The starting design is a 69-residue minibinder whose two helices and connecting loop lie against a bacterial DUF1854 domain-containing protein.

Target: MSTARGYSYQDFLLDPAQMSFSRSERGSLILTLDGQDYTDLKVRRAFPLEEAAHYIGVFAANGDEIGLLEDPQQLDANSRQALLDELDKVYFHPVITAFNSLDEEFGVLRGEIETTSGRRQLEIRGYRTNVRMLSQGRAIVEDVDGNRYLIEDWRTLPQQTREILGL

Starting design: MTLEELREERAARRRRYRELWRQFIELFAEFDFPGLEPEDLTPEELEKYREARELFEEIRRLREEEARD

Backbone model:
């Protein structure tokens, strides 16, 4: 609601001709819009179930709504690639194939996991677990950095692991 | 229809349009949908997704009406 752009008839839908995406040296996404740079953006699909390729919400680092991009294909090629790569990071969830270790101490969950994208260190701080059950025995695990991992069937996990994750 | 009545009809459509966007943005800003299958959503999450979809479809209809006028 309280964005810098306001909510006029044309303001929430972004003009692809006035925007470009690039990456910082550290790889974070940058939007240049009407001569203004926004760093550390968050991007989300508005309708991931039906129209995943269209209607990309763009949010500033503080969570304020910048606007909605109707179709990434309307962007210049470099901007389109940067945005699509970022969306892939947000929506591609590596599958956990093994928990090499998993412990809880003082409300912090730490472990080493094997995933379809390689070995990762898992840390959930300030919570007992950041685990969301899905249908058909699946679950999503989110770490302190916002990385999301898929458990394809939590019912096959060892009982100690399930108890630590709250499954 | 008088010119004044036509102006008011279009002003009302534009007010409705802005209100729909406000409602949509509030839902979208608070809902971090995981992007998996429909059956993975709780009933509450699915209801919010459907509500956002309905708002957006009405926004599209109003955009089309404005373009034709």
């Amino acid at each position: 609601m309280s964005t810098a752009r306001g909510y006029s008839y044309q303001d929430f839908l972004l003009d692809p001709a006035q925007m470009s995406f690039s990456r910082s040296e550290r790889g974070s996404l940058i939007l240049t819009l009407d001569g203004q740079d926004y760093t550390d953006l968050k991007v989300r699909r508005a309708f991931p179930l039906e129209e995943a390729a269209h209607y990309i919400g763009v949010f500033a680092a503080n969570g304020d709504e910048i606007g909605l991009l109707e179709d990434p294909q309307q962007l210049d090629a470099n901007s389109r690639q940067a945005l699509l790569d970022e969306l892939d990071k947000v929506y591609f969830h590596p599958v956990i194939t093994a928990f090499n270790s998993l412990d809880e101490e003082f409300g912090v969950l730490r472990g080493e996991i094997e995933t379809t994208s390689g070995r990762r260190q898992l840390e959930i701080r300030g919570y007992r677990t950041n685990v969301r059950m899905l249908s058909q025995g699946r679950a999503i695990v989110e770490d302190v950095d916002g990385n999301r991992y898929l458990i394809e069937d939590w019912r096959t996990l060892p009982q100690q692991t399930r108890e630590i994750l709250g499954l | 229809m008088t010119l004044e009545e036509l102006r008011e009809e279009r002003a009302a459509r534009r007010r409705r349009y802005r209100e729909l966007w406000r409602q949509f943005i509030e839902l979208f800003a608070e809902f971090d949908f995981p992007g998996l299958e429909p059956e993975d959503l709780t009933p509450e999450e699915l209801e919010k997704y459907r509500e956002a979809r309905e708002l957006f479809e009405e926004i599209r209809r109003l955009r089309e009406e404005e373009a034709r006028d």

On the binder's first helix, Trp21, Phe24, Ile25 and Phe28 cover a largely hydrophobic target surface that includes Phe12, Phe47, Phe59 and Leu68. In the loop, Asp32 and Asp40 pair with the target's Arg148 and Arg138. From the second helix, Tyr49, Arg53 and Phe56 gather around the target's Phe47.

All structures and outcomes here are computed, and none has been tested in the laboratory. Each variant mutates the binder and is compared with the parent, the best design up to that point.

What happens with leucine in place of both Gly35 and Ala52?

Result: Predicted affinity is about the same, and the parent stays. Leu35, in the loop, only grazes the target, as the glycine did. Leu52, on the second helix, rests more fully against the target's Phe47, but the extra hydrophobic bulk brings no net gain.

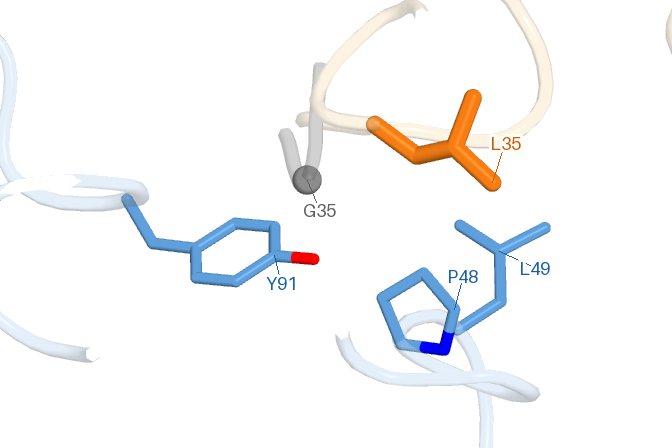
Leucine in place of Gly35 near the target's Pro48, Leu49 and Tyr91, with the old residue gray, the new one orange and target residues blue. In every panel, a dashed line is a polar contact in that particular model; the text goes by what most predictions agree on, which may be fewer bonds.

What about isoleucine in place of Trp21 and threonine in place of Asp32?

Result: The variant comes out far behind in the prediction. It has no reliable placement on the target. In the parent, Trp21 covers the target's Phe12, Leu13 and Leu68, and Asp32 forms a salt bridge with its Arg148. Losing the broad ring, the charge or both could be responsible.

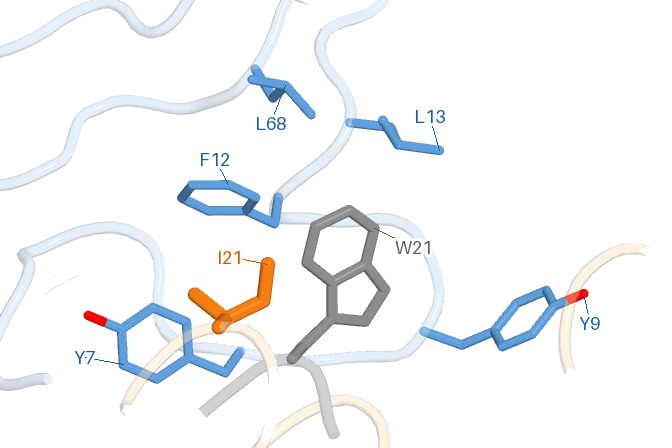
Isoleucine in place of Trp21, with the variant laid onto the parent's pose near the target's Phe12, Leu13 and Leu68.

How does the binder fare with phenylalanine in place of Trp21 and valine in place of Phe28?

Result: Predicted affinity is higher, and this variant becomes the parent. Phe21 keeps a ring against the target's Phe12 and Leu68. Val28 touches only the target's Ala46 and Phe59, where Phe28 also reached Arg44, Arg45 and Gly57. Meanwhile the binder's Phe24 gains the target's Ala46 and Leu68, and Ile25 gains its Phe59. The smaller pair may let the first helix settle better, though neither mutation can be credited alone.

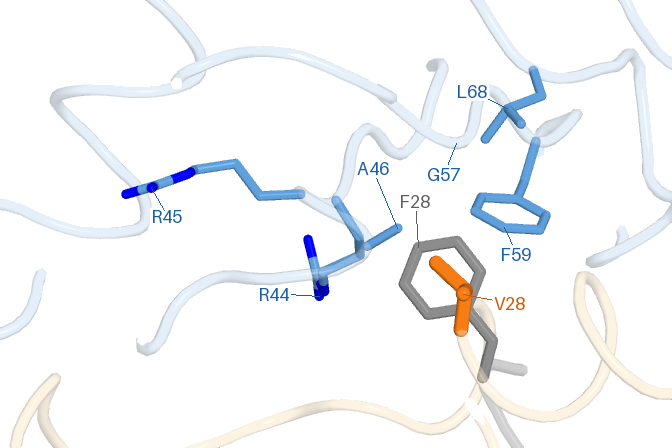
Valine in place of Phe28, beside the target's Arg44, Ala46 and Phe59.

What does lysine in place of Arg53 do?

Result: Predicted affinity is much lower. Like the arginine, Lys53 lies against the target's Phe47 and forms a salt bridge with its Glu50, although the binder's Phe31 loses the target's Pro48. Arginine's flat tip may suit the neighboring ring better, but the contacts do not explain so large a drop.

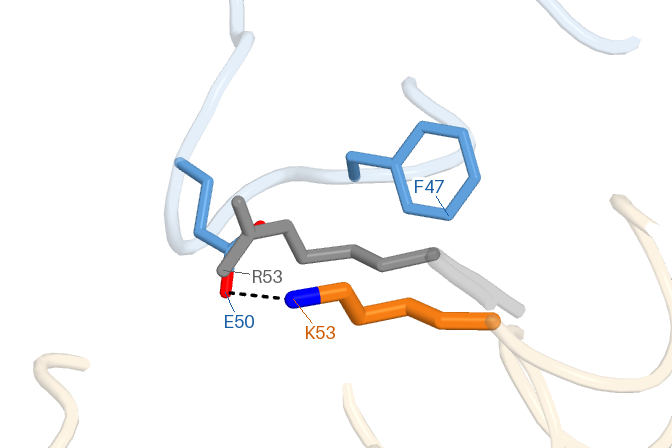
Lysine in place of Arg53, beside the target's Phe47 and Glu50.

What comes of isoleucine in place of Leu46?

Result: This variant comes out ahead in the prediction and is carried forward. Neither side chain at this second-helix position keeps steady contact with the target. Elsewhere, the binder's Ala29 regains a backbone hydrogen bond to the target's Arg44, Asp32 settles against that same arginine, and Tyr17 meets the target's Tyr9. The benefit is presumably indirect, perhaps through the binder's own packing.

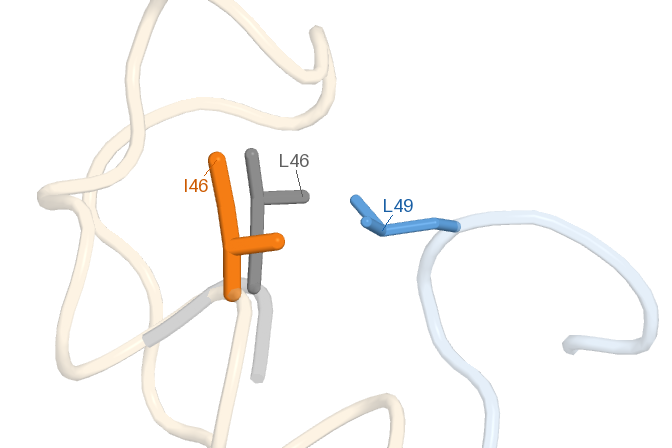
Isoleucine in place of Leu46, shown with the target's Leu49.

How does tyrosine in place of Asp40 compare?

Result: It falls far behind the parent in the prediction. From the loop, Asp40 hydrogen-bonds to the target's Ser135 and Arg132 and forms a salt bridge with its Arg138. Tyr40 keeps only a contact with the target's Leu134, and the binder shifts. A bulky neutral ring apparently cannot replace a compact carboxylate in this polar site.

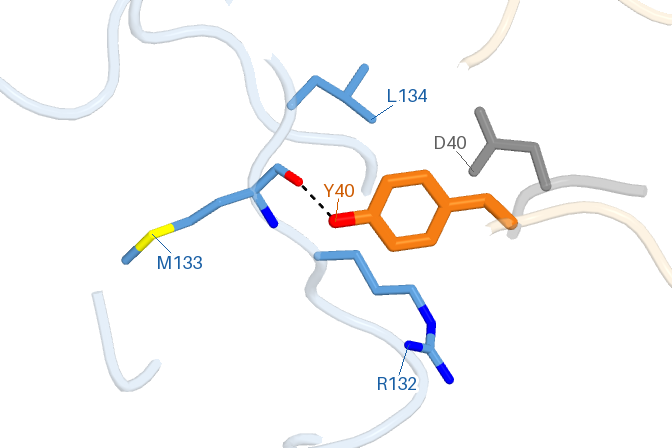
Tyrosine in place of Asp40 near the target's Arg132, Met133 and Leu134, with the old binder laid onto the new pose.

What happens with leucine in place of Phe24 and histidine in place of Ile25?

Result: Predicted affinity drops sharply. The variant finds no dependable position on the target. The parent's Phe24 lies against the target's Phe47 and Leu68, and Ile25 against its Phe59 and Glu65. Removing one ring while putting a polar one next door probably weakens this hydrophobic patch.

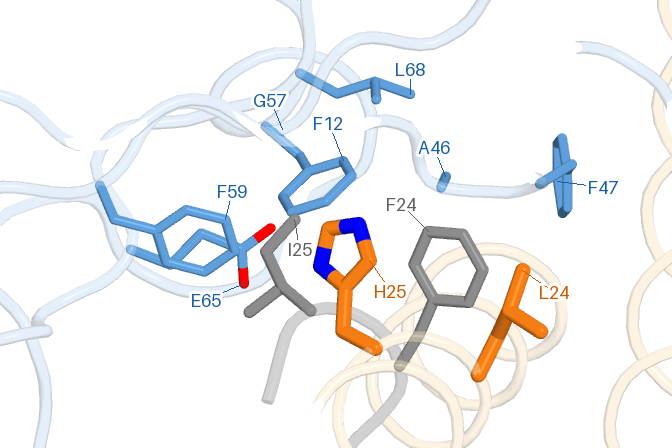
Histidine in place of Ile25 and leucine in place of Phe24, with the target's Phe47, Phe59, Glu65 and Leu68.

What about valine in place of Phe33 and lysine in place of Tyr49?

Result: The prediction puts this variant far behind. How it would sit is uncertain. In the parent, both rings cover the target's Pro48 and Leu49, and Tyr49 also hydrogen-bonds to the target's Leu49 backbone and Glu50. Lysine might pair with that glutamate, but neither replacement offers the same broad surface.

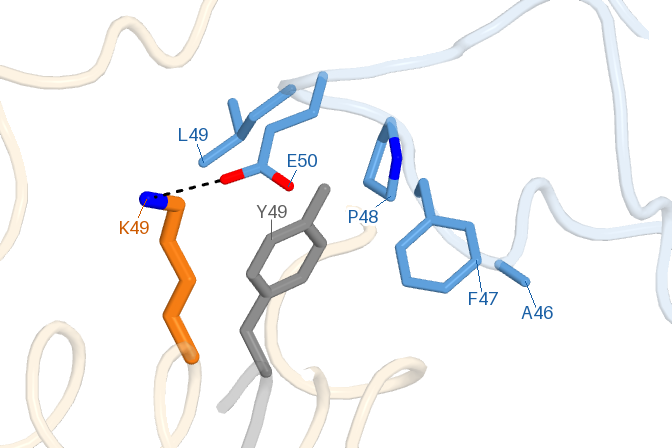
Lysine in place of Tyr49, with the target's Phe47, Pro48, Leu49 and Glu50.

What is the effect of isoleucine in place of both Phe24 and Val28?

Result: Predicted affinity is far lower. Ile24 only brushes the target's Ala46 and Phe47, losing its Leu68, while Ile28 trades the target's Phe59 for Pro48. The binder moves, and its Phe31 loses the target's Ala46 and Pro48. Shape seems to matter here as well as hydrophobicity.

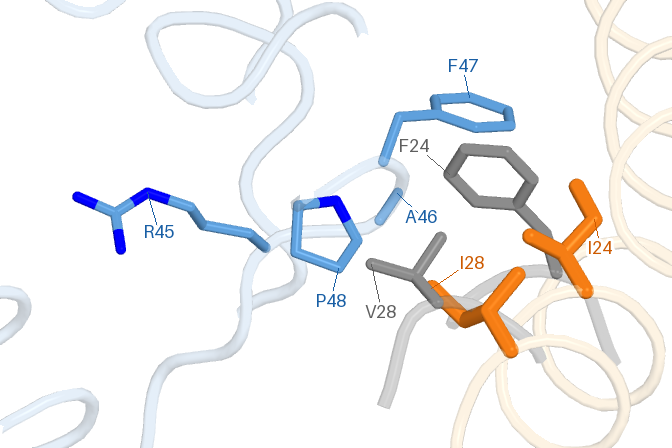
Isoleucine in place of Val28 and Phe24 near the target's Ala46, Phe47 and Pro48, with the old binder laid onto the new pose.

How does the binder fare with leucine in place of both Ile25 and Ala29?

Result: The variant comes out ahead in the prediction and becomes the parent. Leu25 keeps the target's Phe59 and Glu65 and adds its Phe12, Gly67 and Leu68. Leu29 extends to the target's Lys42 and Gly63 while retaining Phe59 and the backbone bond to Arg44. Together the leucines appear to fill space that the earlier pair left open.

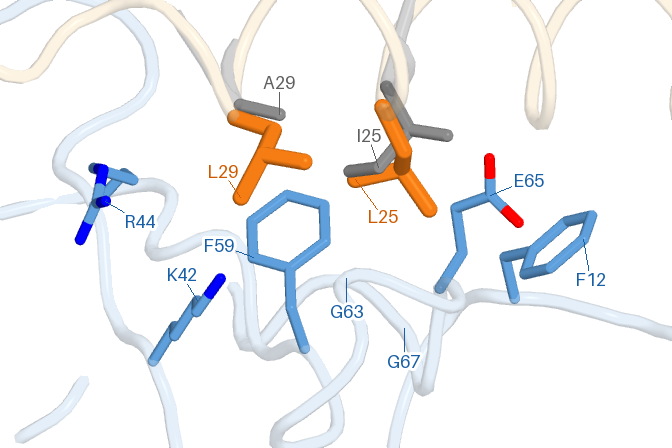
Leucine in place of Ile25 and Ala29, among the target's Phe12, Lys42, Phe59, Gly63 and Glu65.

What follows from glutamine in place of Phe21 and methionine in place of Phe56?

Result: A large fall in predicted affinity. Gln21 hydrogen-bonds to the target's Asp11 and still touches its Phe12, but loses Leu13 and Leu68. Met56 keeps the old ring's partners, the target's Phe47 and Tyr55. New polar contacts seem not to repay the lost hydrophobic cover, though either mutation may contribute.

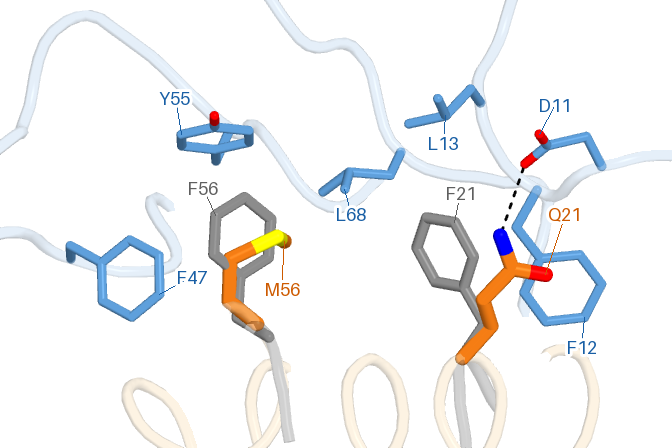
Glutamine in place of Phe21 and methionine in place of Phe56, with the target's Asp11, Phe12, Phe47, Tyr55 and Leu68.

What does glutamate in place of Arg18 do?

Result: Predicted affinity is essentially unchanged, so the parent is kept. Both side chains lie against the target's Gln10, and the hydrogen bond moves from the target's Ser8 backbone to that of Gln10. Charge appears to matter little at this edge of the interface.

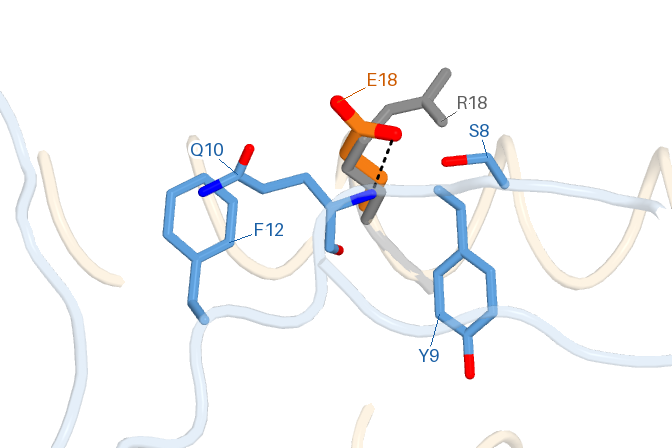
Glutamate in place of Arg18, near the target's Ser8, Tyr9 and Gln10.

How about threonine in place of Phe24 and tyrosine in place of Phe56?

Result: The variant trails far behind in the prediction. Thr24 keeps the target's Phe47 but loses its Ala46 and Leu68, and Tyr56 leaves the target's Tyr55 for Glu50 and Glu51. The binder shifts, taking Phe21 off the target's Phe12. Threonine is probably too small and polar for the site, and the hydroxyl on Tyr56 may add to the cost.

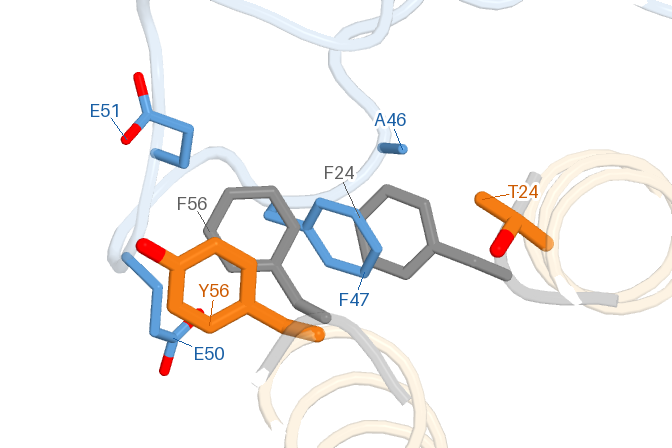
Tyrosine in place of Phe56 and threonine in place of Phe24 near the target's Ala46, Phe47, Glu50 and Glu51, with the old binder laid onto the new pose.

What happens with glutamate in place of Arg22 and lysine in place of Leu25?

Result: Predicted affinity is much lower. Lys25 forms a salt bridge with the target's Glu65 but gives up leucine's hydrophobic contacts. Glu22 loses the target's Phe12 and brings a like charge close to that same Glu65, and the pose changes. The salt bridge is likely a poor trade for lost packing and added repulsion.

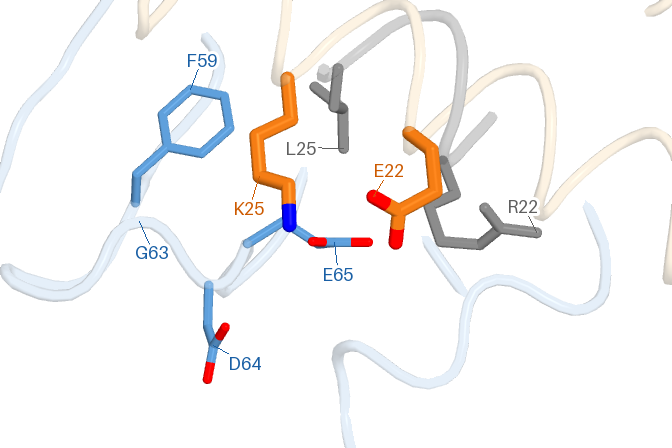
Lysine in place of Leu25 and glutamate in place of Arg22 near the target's Phe59 and Glu65, with the old binder laid onto the new pose.

What comes of tyrosine in place of Phe21 and phenylalanine in place of Arg22?

Result: This variant comes out behind in the prediction. Tyr21 keeps the target's Phe12 and hydrogen-bonds to its Leu68 backbone, but no longer nestles against Leu13 or Leu68. Phe22 leans on the target's Glu65 instead of Phe12, and the binder's Leu25 loses that ring too. The new hydrogen bond may not make up for the looser packing.

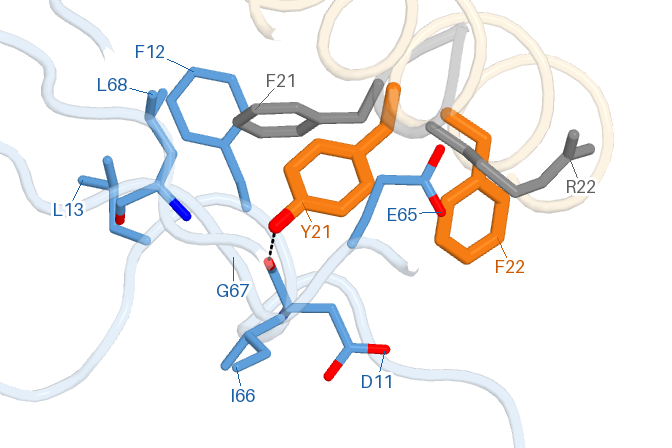
Tyrosine in place of Phe21 and phenylalanine in place of Arg22, with the target's Phe12, Leu13, Glu65 and Leu68.

How does tryptophan in place of Tyr49 compare?

Result: Predicted affinity is lower. Trp49 still hydrogen-bonds to the target's Glu50, but loses its Phe47 and Pro48 and the bond to its Leu49 backbone. Backbone bonds to the target's Arg44 and Tyr91 also disappear. Tyrosine's narrower ring and hydroxyl seem the closer fit.

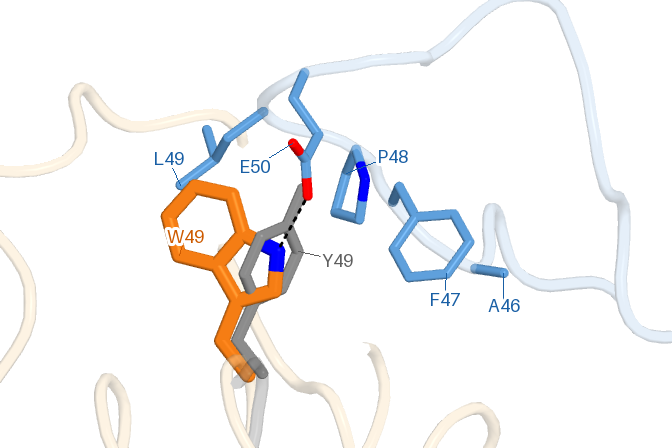
Tryptophan in place of Tyr49, beside the target's Phe47, Pro48, Leu49 and Glu50.

What about isoleucine in place of Phe33?

Result: The prediction places it behind the parent. Ile33 still touches the target's Pro48 and gains a backbone hydrogen bond to its Arg148. However, the binder's Phe31 and Leu36 lose contacts with the target's Tyr91, and Leu29 loses its bond to the target's Arg44. The ring may help hold the loop in shape.

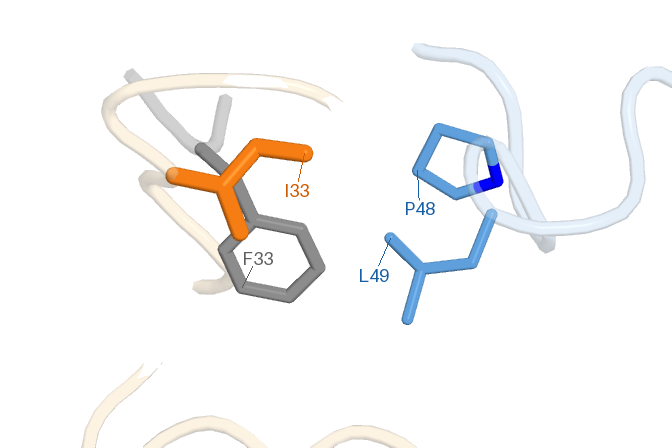
Isoleucine in place of Phe33, near the target's Pro48 and Leu49.

What is the effect of leucine in place of Phe24 and valine in place of Leu25?

Result: Predicted affinity falls steeply. No trustworthy arrangement with the target emerges. The parent's two side chains together span the target's Phe12, Ala46, Phe47, Phe59 and Leu68, and shrinking both probably leaves that surface underfilled.

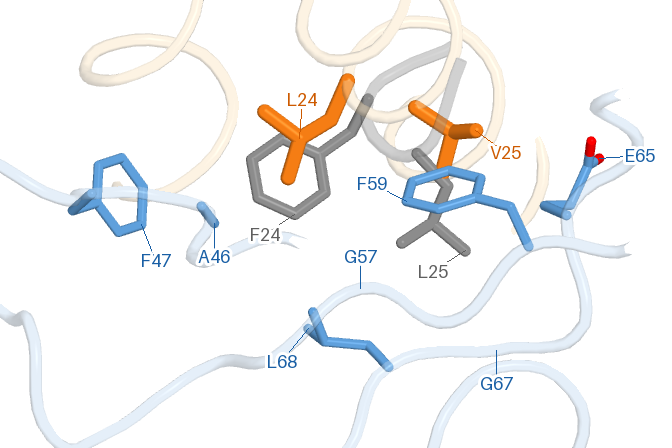
Valine in place of Leu25 and leucine in place of Phe24, with the target's Ala46, Phe47, Phe59 and Leu68.

The best design overall carries Phe21, Leu25, Val28, Leu29 and Ile46. Its interface is modelled with confidence, and its predicted affinity is far higher than the starting design's.

Final design: MTLEELREERAARRRRYRELFRQFLELVLEFDFPGLEPEDLTPEEIEKYREARELFEEIRRLREEEARD

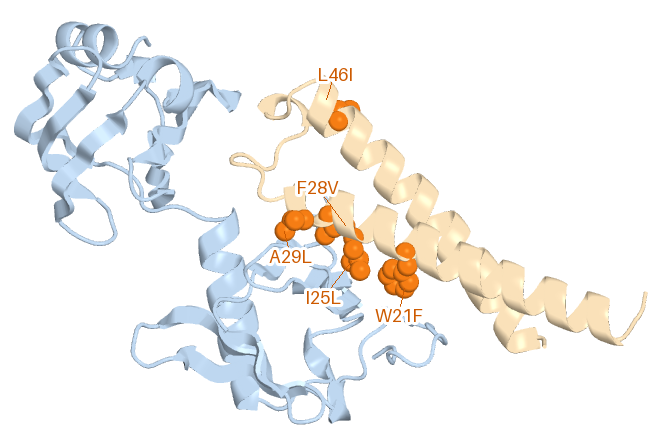
The final complex, with the target pale blue, the binder pale orange and side chains that differ from the start as orange spheres.

The predictions favor a closely fitted hydrophobic face on the binder's first helix: phenylalanine at 21 and 24, leucine at 25 and 29, and a small valine at 28, spread over the target's Phe12, Ala46, Phe47, Phe59 and Leu68. Every variant lacking Phe24 falls far behind, though each also carries another mutation.

In the binder's loop, they favor a ring at 33 against the target's Pro48 and aspartate at 40 beside its Ser135 and Arg138. On the second helix, they favor Tyr49 and Arg53 near the target's Phe47 and Glu50, with Ile46 helping indirectly. Phe56 is worth keeping, although it is never changed alone, while position 18 accepts either charge.

The predictions argue against trading hydrophobic cover for a hydrogen bond or salt bridge, against putting a bulky neutral residue at 40, and against assuming that similar side chains are interchangeable, even lysine for arginine at 53.